# Side-chain replacements in a minibinder against EutN/CcmL

The surface considered here belongs to a bacterial protein, ethanolamine utilization protein EutN/carboxysome structural protein CcmL. It combines strands, a short stretch of helix and several loops, and presents both nonpolar and polar groups to a minibinder of 64 residues. Every structure and binding outcome described here is predicted by computation, not measured.

Target sequence: MIAATVIGKVWVSTKLKELPSGALVTVAPDSNKNEHIVALDPLGCGEGERVLLVTGSTASNYFSTPNKIIDALVVASIDHS

Starting binder: NPRERAGVRLERARRDPEDNFGFFRFRADSGTIYTLATPAHSPADMEYAEEYALDMAVELEAAQ

On the target, the strands contribute E49, L52 and the run from L73 to D79, the helix contributes N61 and Y62, and the loops add residues such as P42, L43, F63, S64 and H80. Each candidate makes one replacement in the reference, the best design so far, and is compared with it. The starting binder is the first reference.

## Q to H at position 64

Replacing Q with H at binder position 64 leaves the ranking about level. Both side chains can form hydrogen bonds from this terminal loop, but neither design settles reliably on the target, so no contact can be assigned. The reference keeps Q.

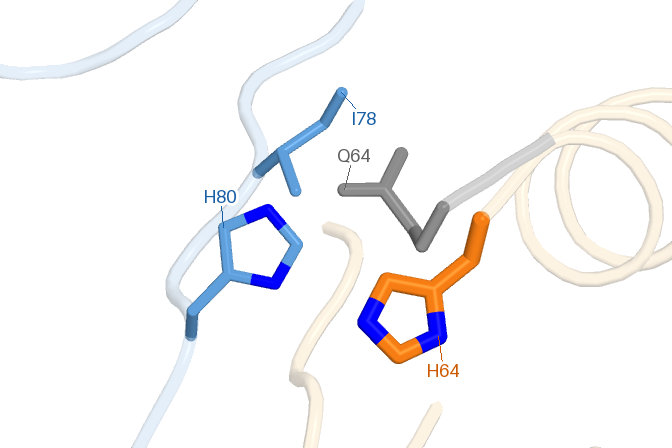
Q to H at position 64, with the old side chain in gray, the new one in orange, and target I78 and H80 in blue. In every panel, a dashed line is a polar contact in that particular model; only those that persist from model to model count as bonds in the text.

## L to R at position 36

The candidate with L to R at position 36 ranks lower. A nonpolar side chain in the binder's third strand becomes long and positively charged. The placement on the target is uncertain before and after, so contacts cannot explain the drop.

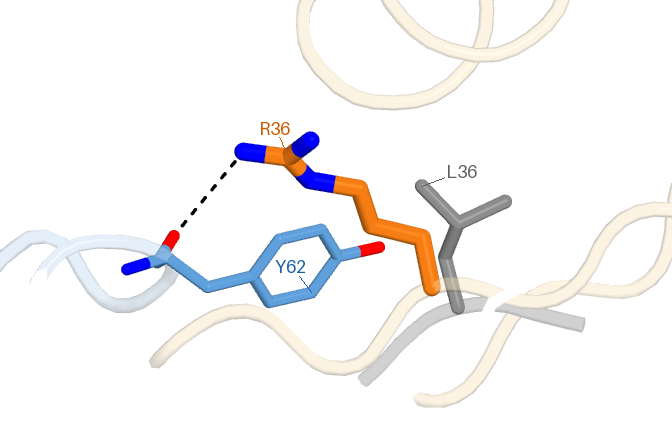
L to R at position 36 with target Y62, the old binder laid onto the new pose.

## Y to S at position 34

With Y to S at position 34, the design comes out behind in the prediction. Serine keeps a hydroxyl on the third strand but gives up the aromatic ring. Lost packing surface is a possible cause, although neither complex is defined well enough to show it.

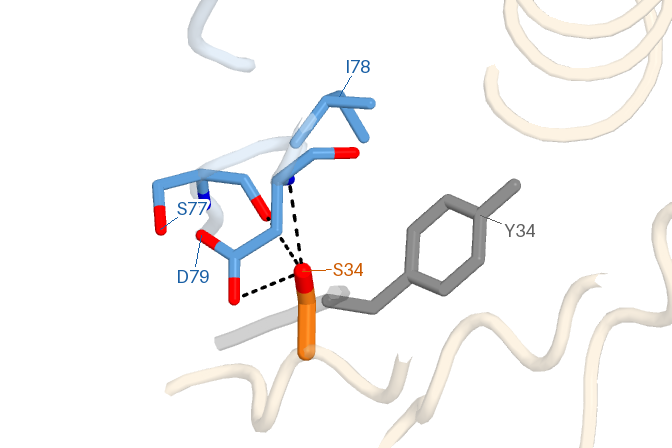
Y to S at position 34, shown with target S77, I78 and D79.

## L to K at position 36

Changing L to K at position 36 lowers the ranking. Like arginine, lysine brings a positive charge to a nonpolar strand position. The two results suggest that this charge is unwelcome, but no dependable binding geometry shows why.

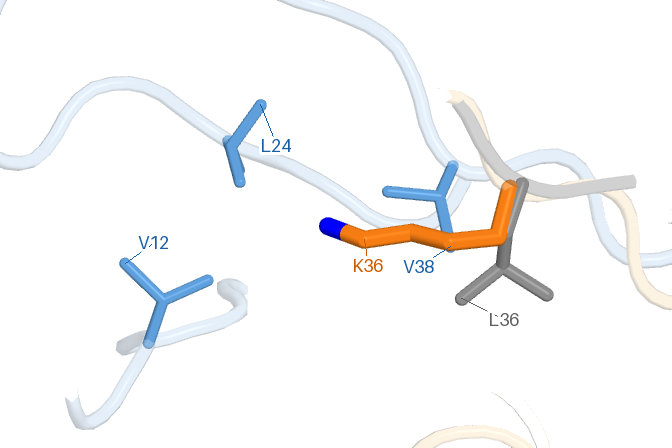
L to K at position 36 with target V12, L24 and V38, the old binder superimposed on the new pose.

## P to M at position 39

The replacement of P with M at position 39 comes out behind. Proline restricts the backbone of the third strand, whereas methionine leaves it freer. That restraint may be useful, though the interface is unresolved in both designs.

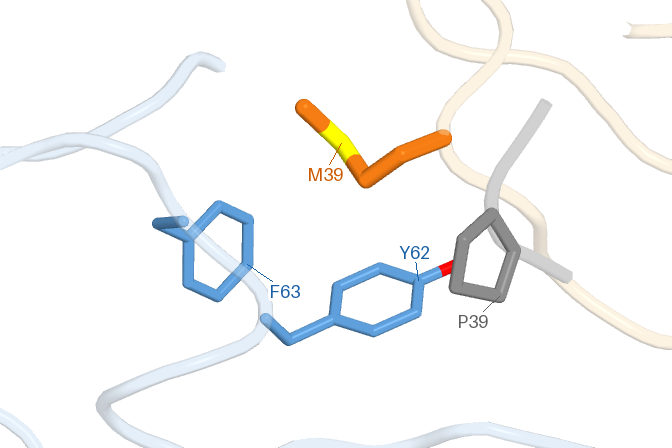
P to M at position 39, shown with target Y62 and F63.

## F to M at position 21

F to M at position 21 makes little difference to the ranking. A flexible, unbranched side chain takes the place of an aromatic ring in the binder's second strand. The binder still lacks a convincing position on the target, and F stays.

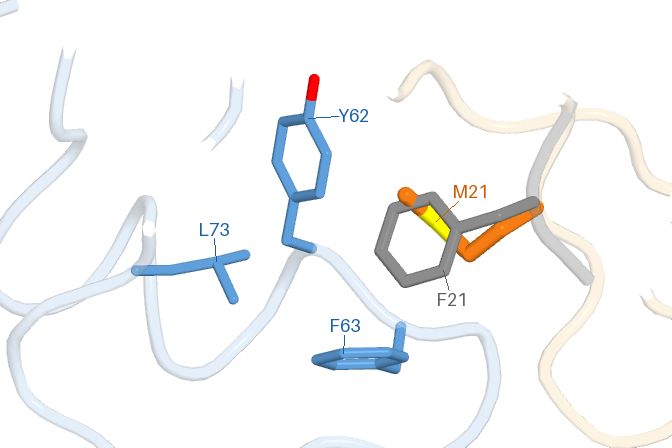
F to M at position 21, shown with target Y62, F63 and L73.

## L to Y at position 36

A candidate carrying L to Y at position 36 ranks below the reference, and neither yields trustworthy contacts. Tyrosine is uncharged, so charge alone cannot account for all the losses here. The position may prefer a compact, wholly nonpolar side chain.

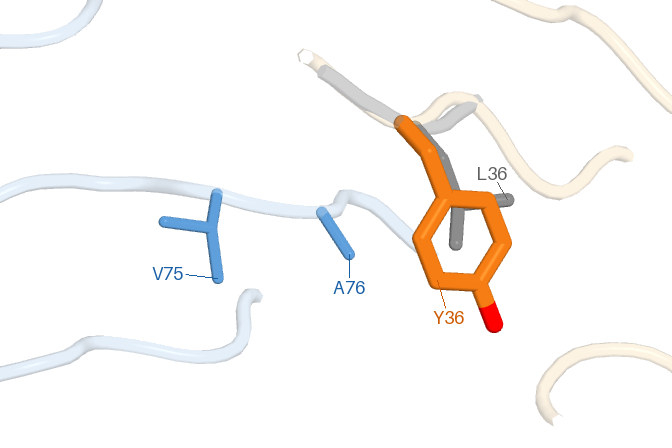
L to Y at position 36, shown with target V75 and A76.

## T to V at position 35

Exchanging T for V at position 35 puts the candidate behind in the prediction. Valine has nearly the shape of threonine, with a methyl group in place of the hydroxyl. This hints that polarity matters at this third-strand position, although the uncertain docking identifies no partner.

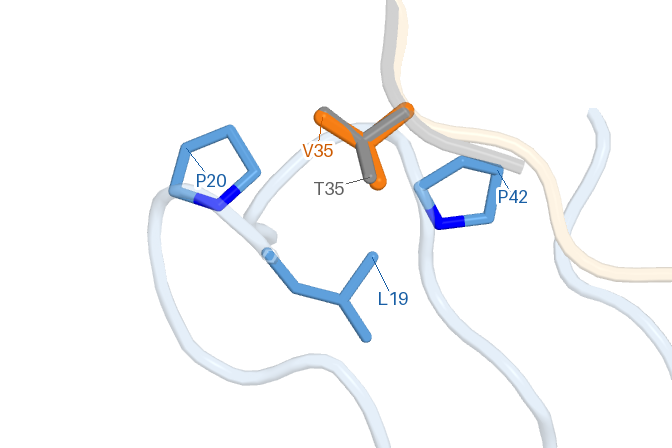
T to V at position 35 with target L19, P20 and P42, the old binder overlaid on the new pose.

## G to S at position 31

G to S at position 31 ranks about even with the reference. The third strand appears to tolerate a small polar side chain here, but the binding arrangement remains undetermined. The replacement is not carried forward.

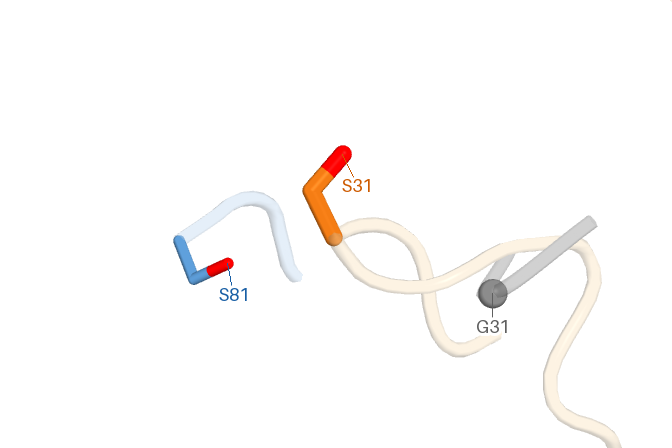
G to S at position 31 with target S81, the old binder laid onto the new pose.

## Y to W at position 34

When Y becomes W at position 34, the design ranks lower. The larger ring system and the much smaller serine both fall behind tyrosine, which suggests a preference for its particular size and shape. There is no reliable interface against which to check that inference.

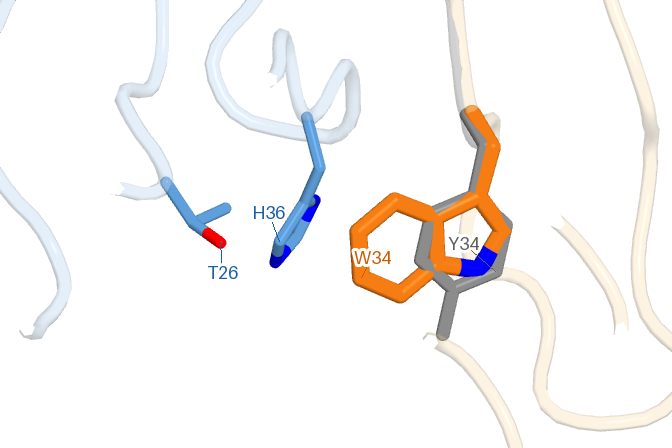
Y to W at position 34 with target T26 and H36, the old binder superimposed on the new pose.

## E to D at position 51

The ranking is essentially unchanged by E to D at position 51. The replacement shortens a side chain in the binder's helix while preserving its negative charge. Neither version is placed with confidence, and the starting binder remains the reference.

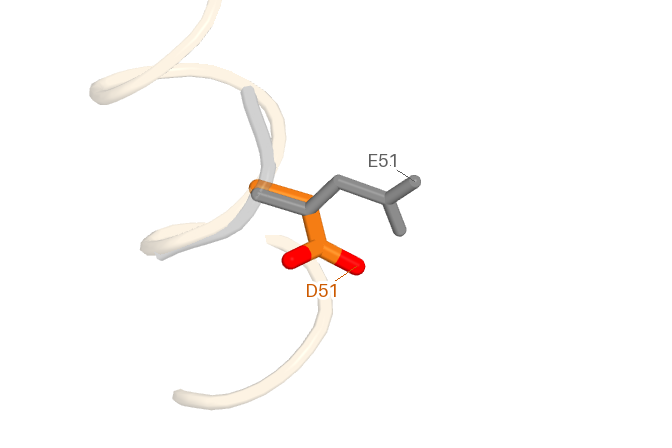
E to D at position 51, with no target residue close enough to be drawn.

## F to L at position 21

The candidate with F to L at position 21 ranks higher and becomes the reference. With phenylalanine the binder has no well-defined placement. With leucine it has one, in which binder L21 rests against target P42, Y62 and F63.

These proline and aromatic rings offer a largely nonpolar surface. Since methionine brings no gain, a branched aliphatic side chain may fit it better than either a broad ring or a flexible straight chain.

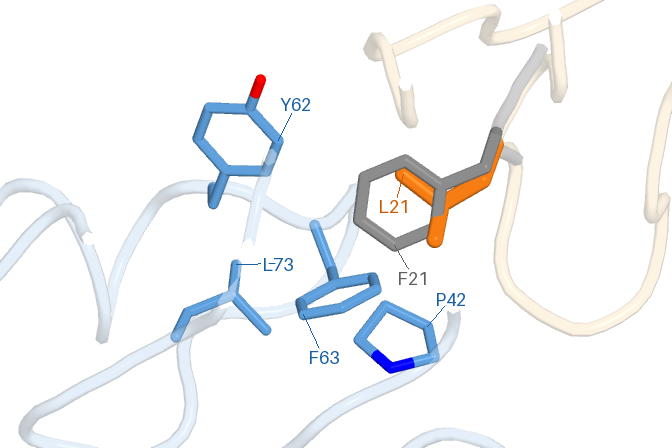
F to L at position 21, shown with target P42, Y62, F63 and L73.

## T to R at position 35

T to R at position 35 comes out far ahead in the prediction and is carried forward. Binder T35 makes a backbone-to-backbone hydrogen bond with target S77. Arginine preserves that bond, lies against target L43 and S77, hydrogen-bonds to the backbone of L43, and forms a salt bridge with target E49.

The gain plausibly comes from combining reach with polarity: the long stem supplies packing surface, while the charged tip meets acidic and backbone oxygens. Valine, tried in the starting binder, could make neither polar interaction.

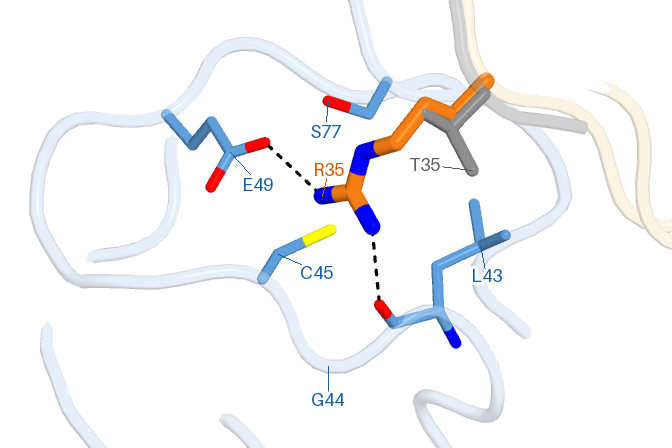
T to R at position 35, shown with target L43, G44, C45, E49 and S77.

## A to L at position 37

Replacing A with L at position 37 gives a candidate that ranks far higher and takes over as the reference. Alanine touches target L43, while its backbone hydrogen-bonds to target Y62 and to the backbone of V75. Leucine retains these interactions and extends the packing to target P42, Y62, L73 and V75.

The larger side chain probably fills nonpolar space that a methyl group leaves open. It does so without disturbing the backbone pairing between the binder's third strand and the target strand.

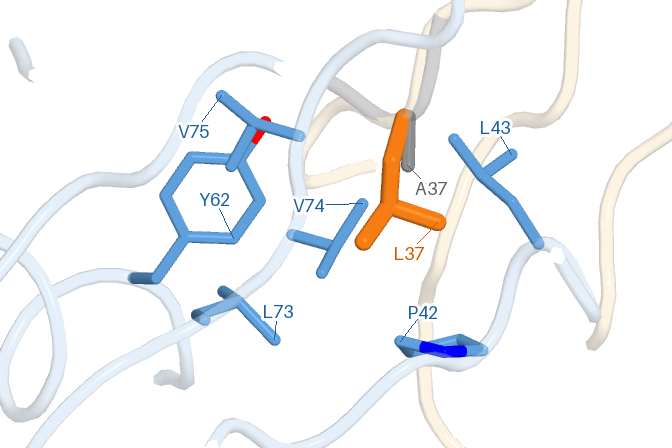
A to L at position 37, shown with target P42, L43, Y62, L73, V74 and V75.

## N to G at position 20

With N to G at position 20, the design comes out ahead and becomes the reference. Asparagine only grazes target S64, and glycine has similarly faint contact with target Y62 and S64, so the main changes lie elsewhere.

Binder D19 gains a backbone-to-backbone hydrogen bond with target S64 and loses a hydrogen bond to target S21. Binder H41 now leans on target Y62 and hydrogen-bonds to its backbone. Meanwhile, binder L37 gives up its contact with target L43 and its backbone hydrogen bond to Y62. Glycine permits backbone angles that other residues resist, and may let the nearby loops settle into a better overall fit.

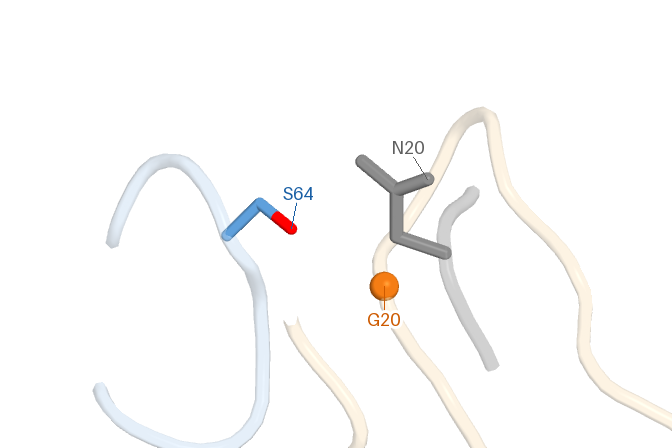
N to G at position 20, shown with target S64.

## L to V at position 21

L to V at position 21 ranks about level with the reference, which keeps leucine. In the reference, binder L21 contacts target Y62 and F63, whereas the shorter valine reaches only F63. Binder H41 also loses its packing against Y62, while the backbone of binder L37 regains its hydrogen bond to that residue. These changes may offset one another, consistent with a position that accepts either branched aliphatic side chain.

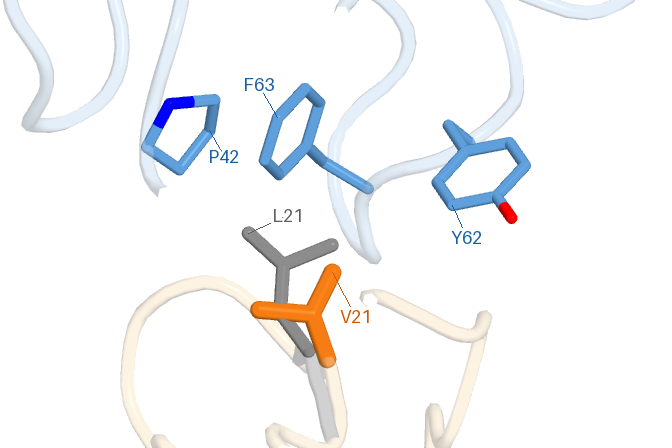
L to V at position 21, shown with target P42, Y62 and F63.

## The combined replacements

The best design carries N to G at position 20, F to L at position 21, T to R at position 35 and A to L at position 37. It ranks far higher than the starting binder, and its interface is predicted with confidence.

Final binder: NPRERAGVRLERARRDPEDGLGFFRFRADSGTIYRLLTPAHSPADMEYAEEYALDMAVELEAAQ

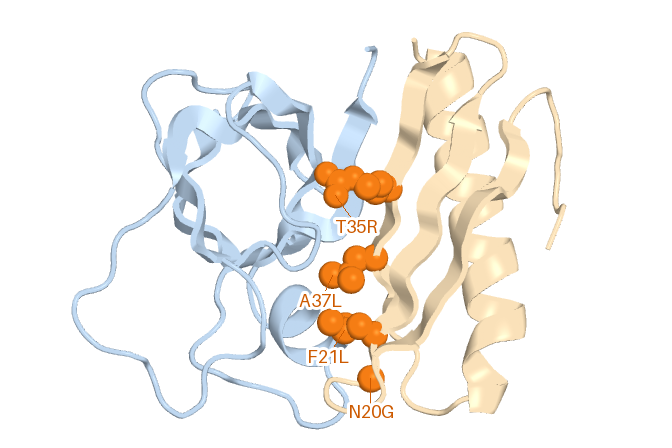
The whole final complex, with the target in pale blue, the binder in pale orange and the side chains that differ from the start as orange spheres.

## What this target wants from a binder

The predictions favor a binder strand that pairs with the target's, joining the backbones of binder I33, R35 and L37 to those of target D79, S77 and V75, respectively. The largest gains come from side chains on this strand: a long, positive arginine at position 35 that reaches target E49 and the L43 backbone, and a nonpolar leucine at position 37 among target P42, Y62, L73 and V75.

Beside that strand, they favor a branched aliphatic residue at binder position 21 against target F63, and glycine at position 20, with binder D19 and H41 hydrogen-bonding to the target backbone from Y62 to S64. In the final model, binder Y34, L36 and P39 meet target I78, A76 and Y62, respectively. Binder F23, M56 and L60 add nonpolar contacts whose importance is untested.

The replacements to avoid are S or W at position 34, V at 35, R, K or Y at 36, and M at 39. All rank lower in a binder whose placement is uncertain, so they argue for caution along the third strand without establishing which interactions suffer.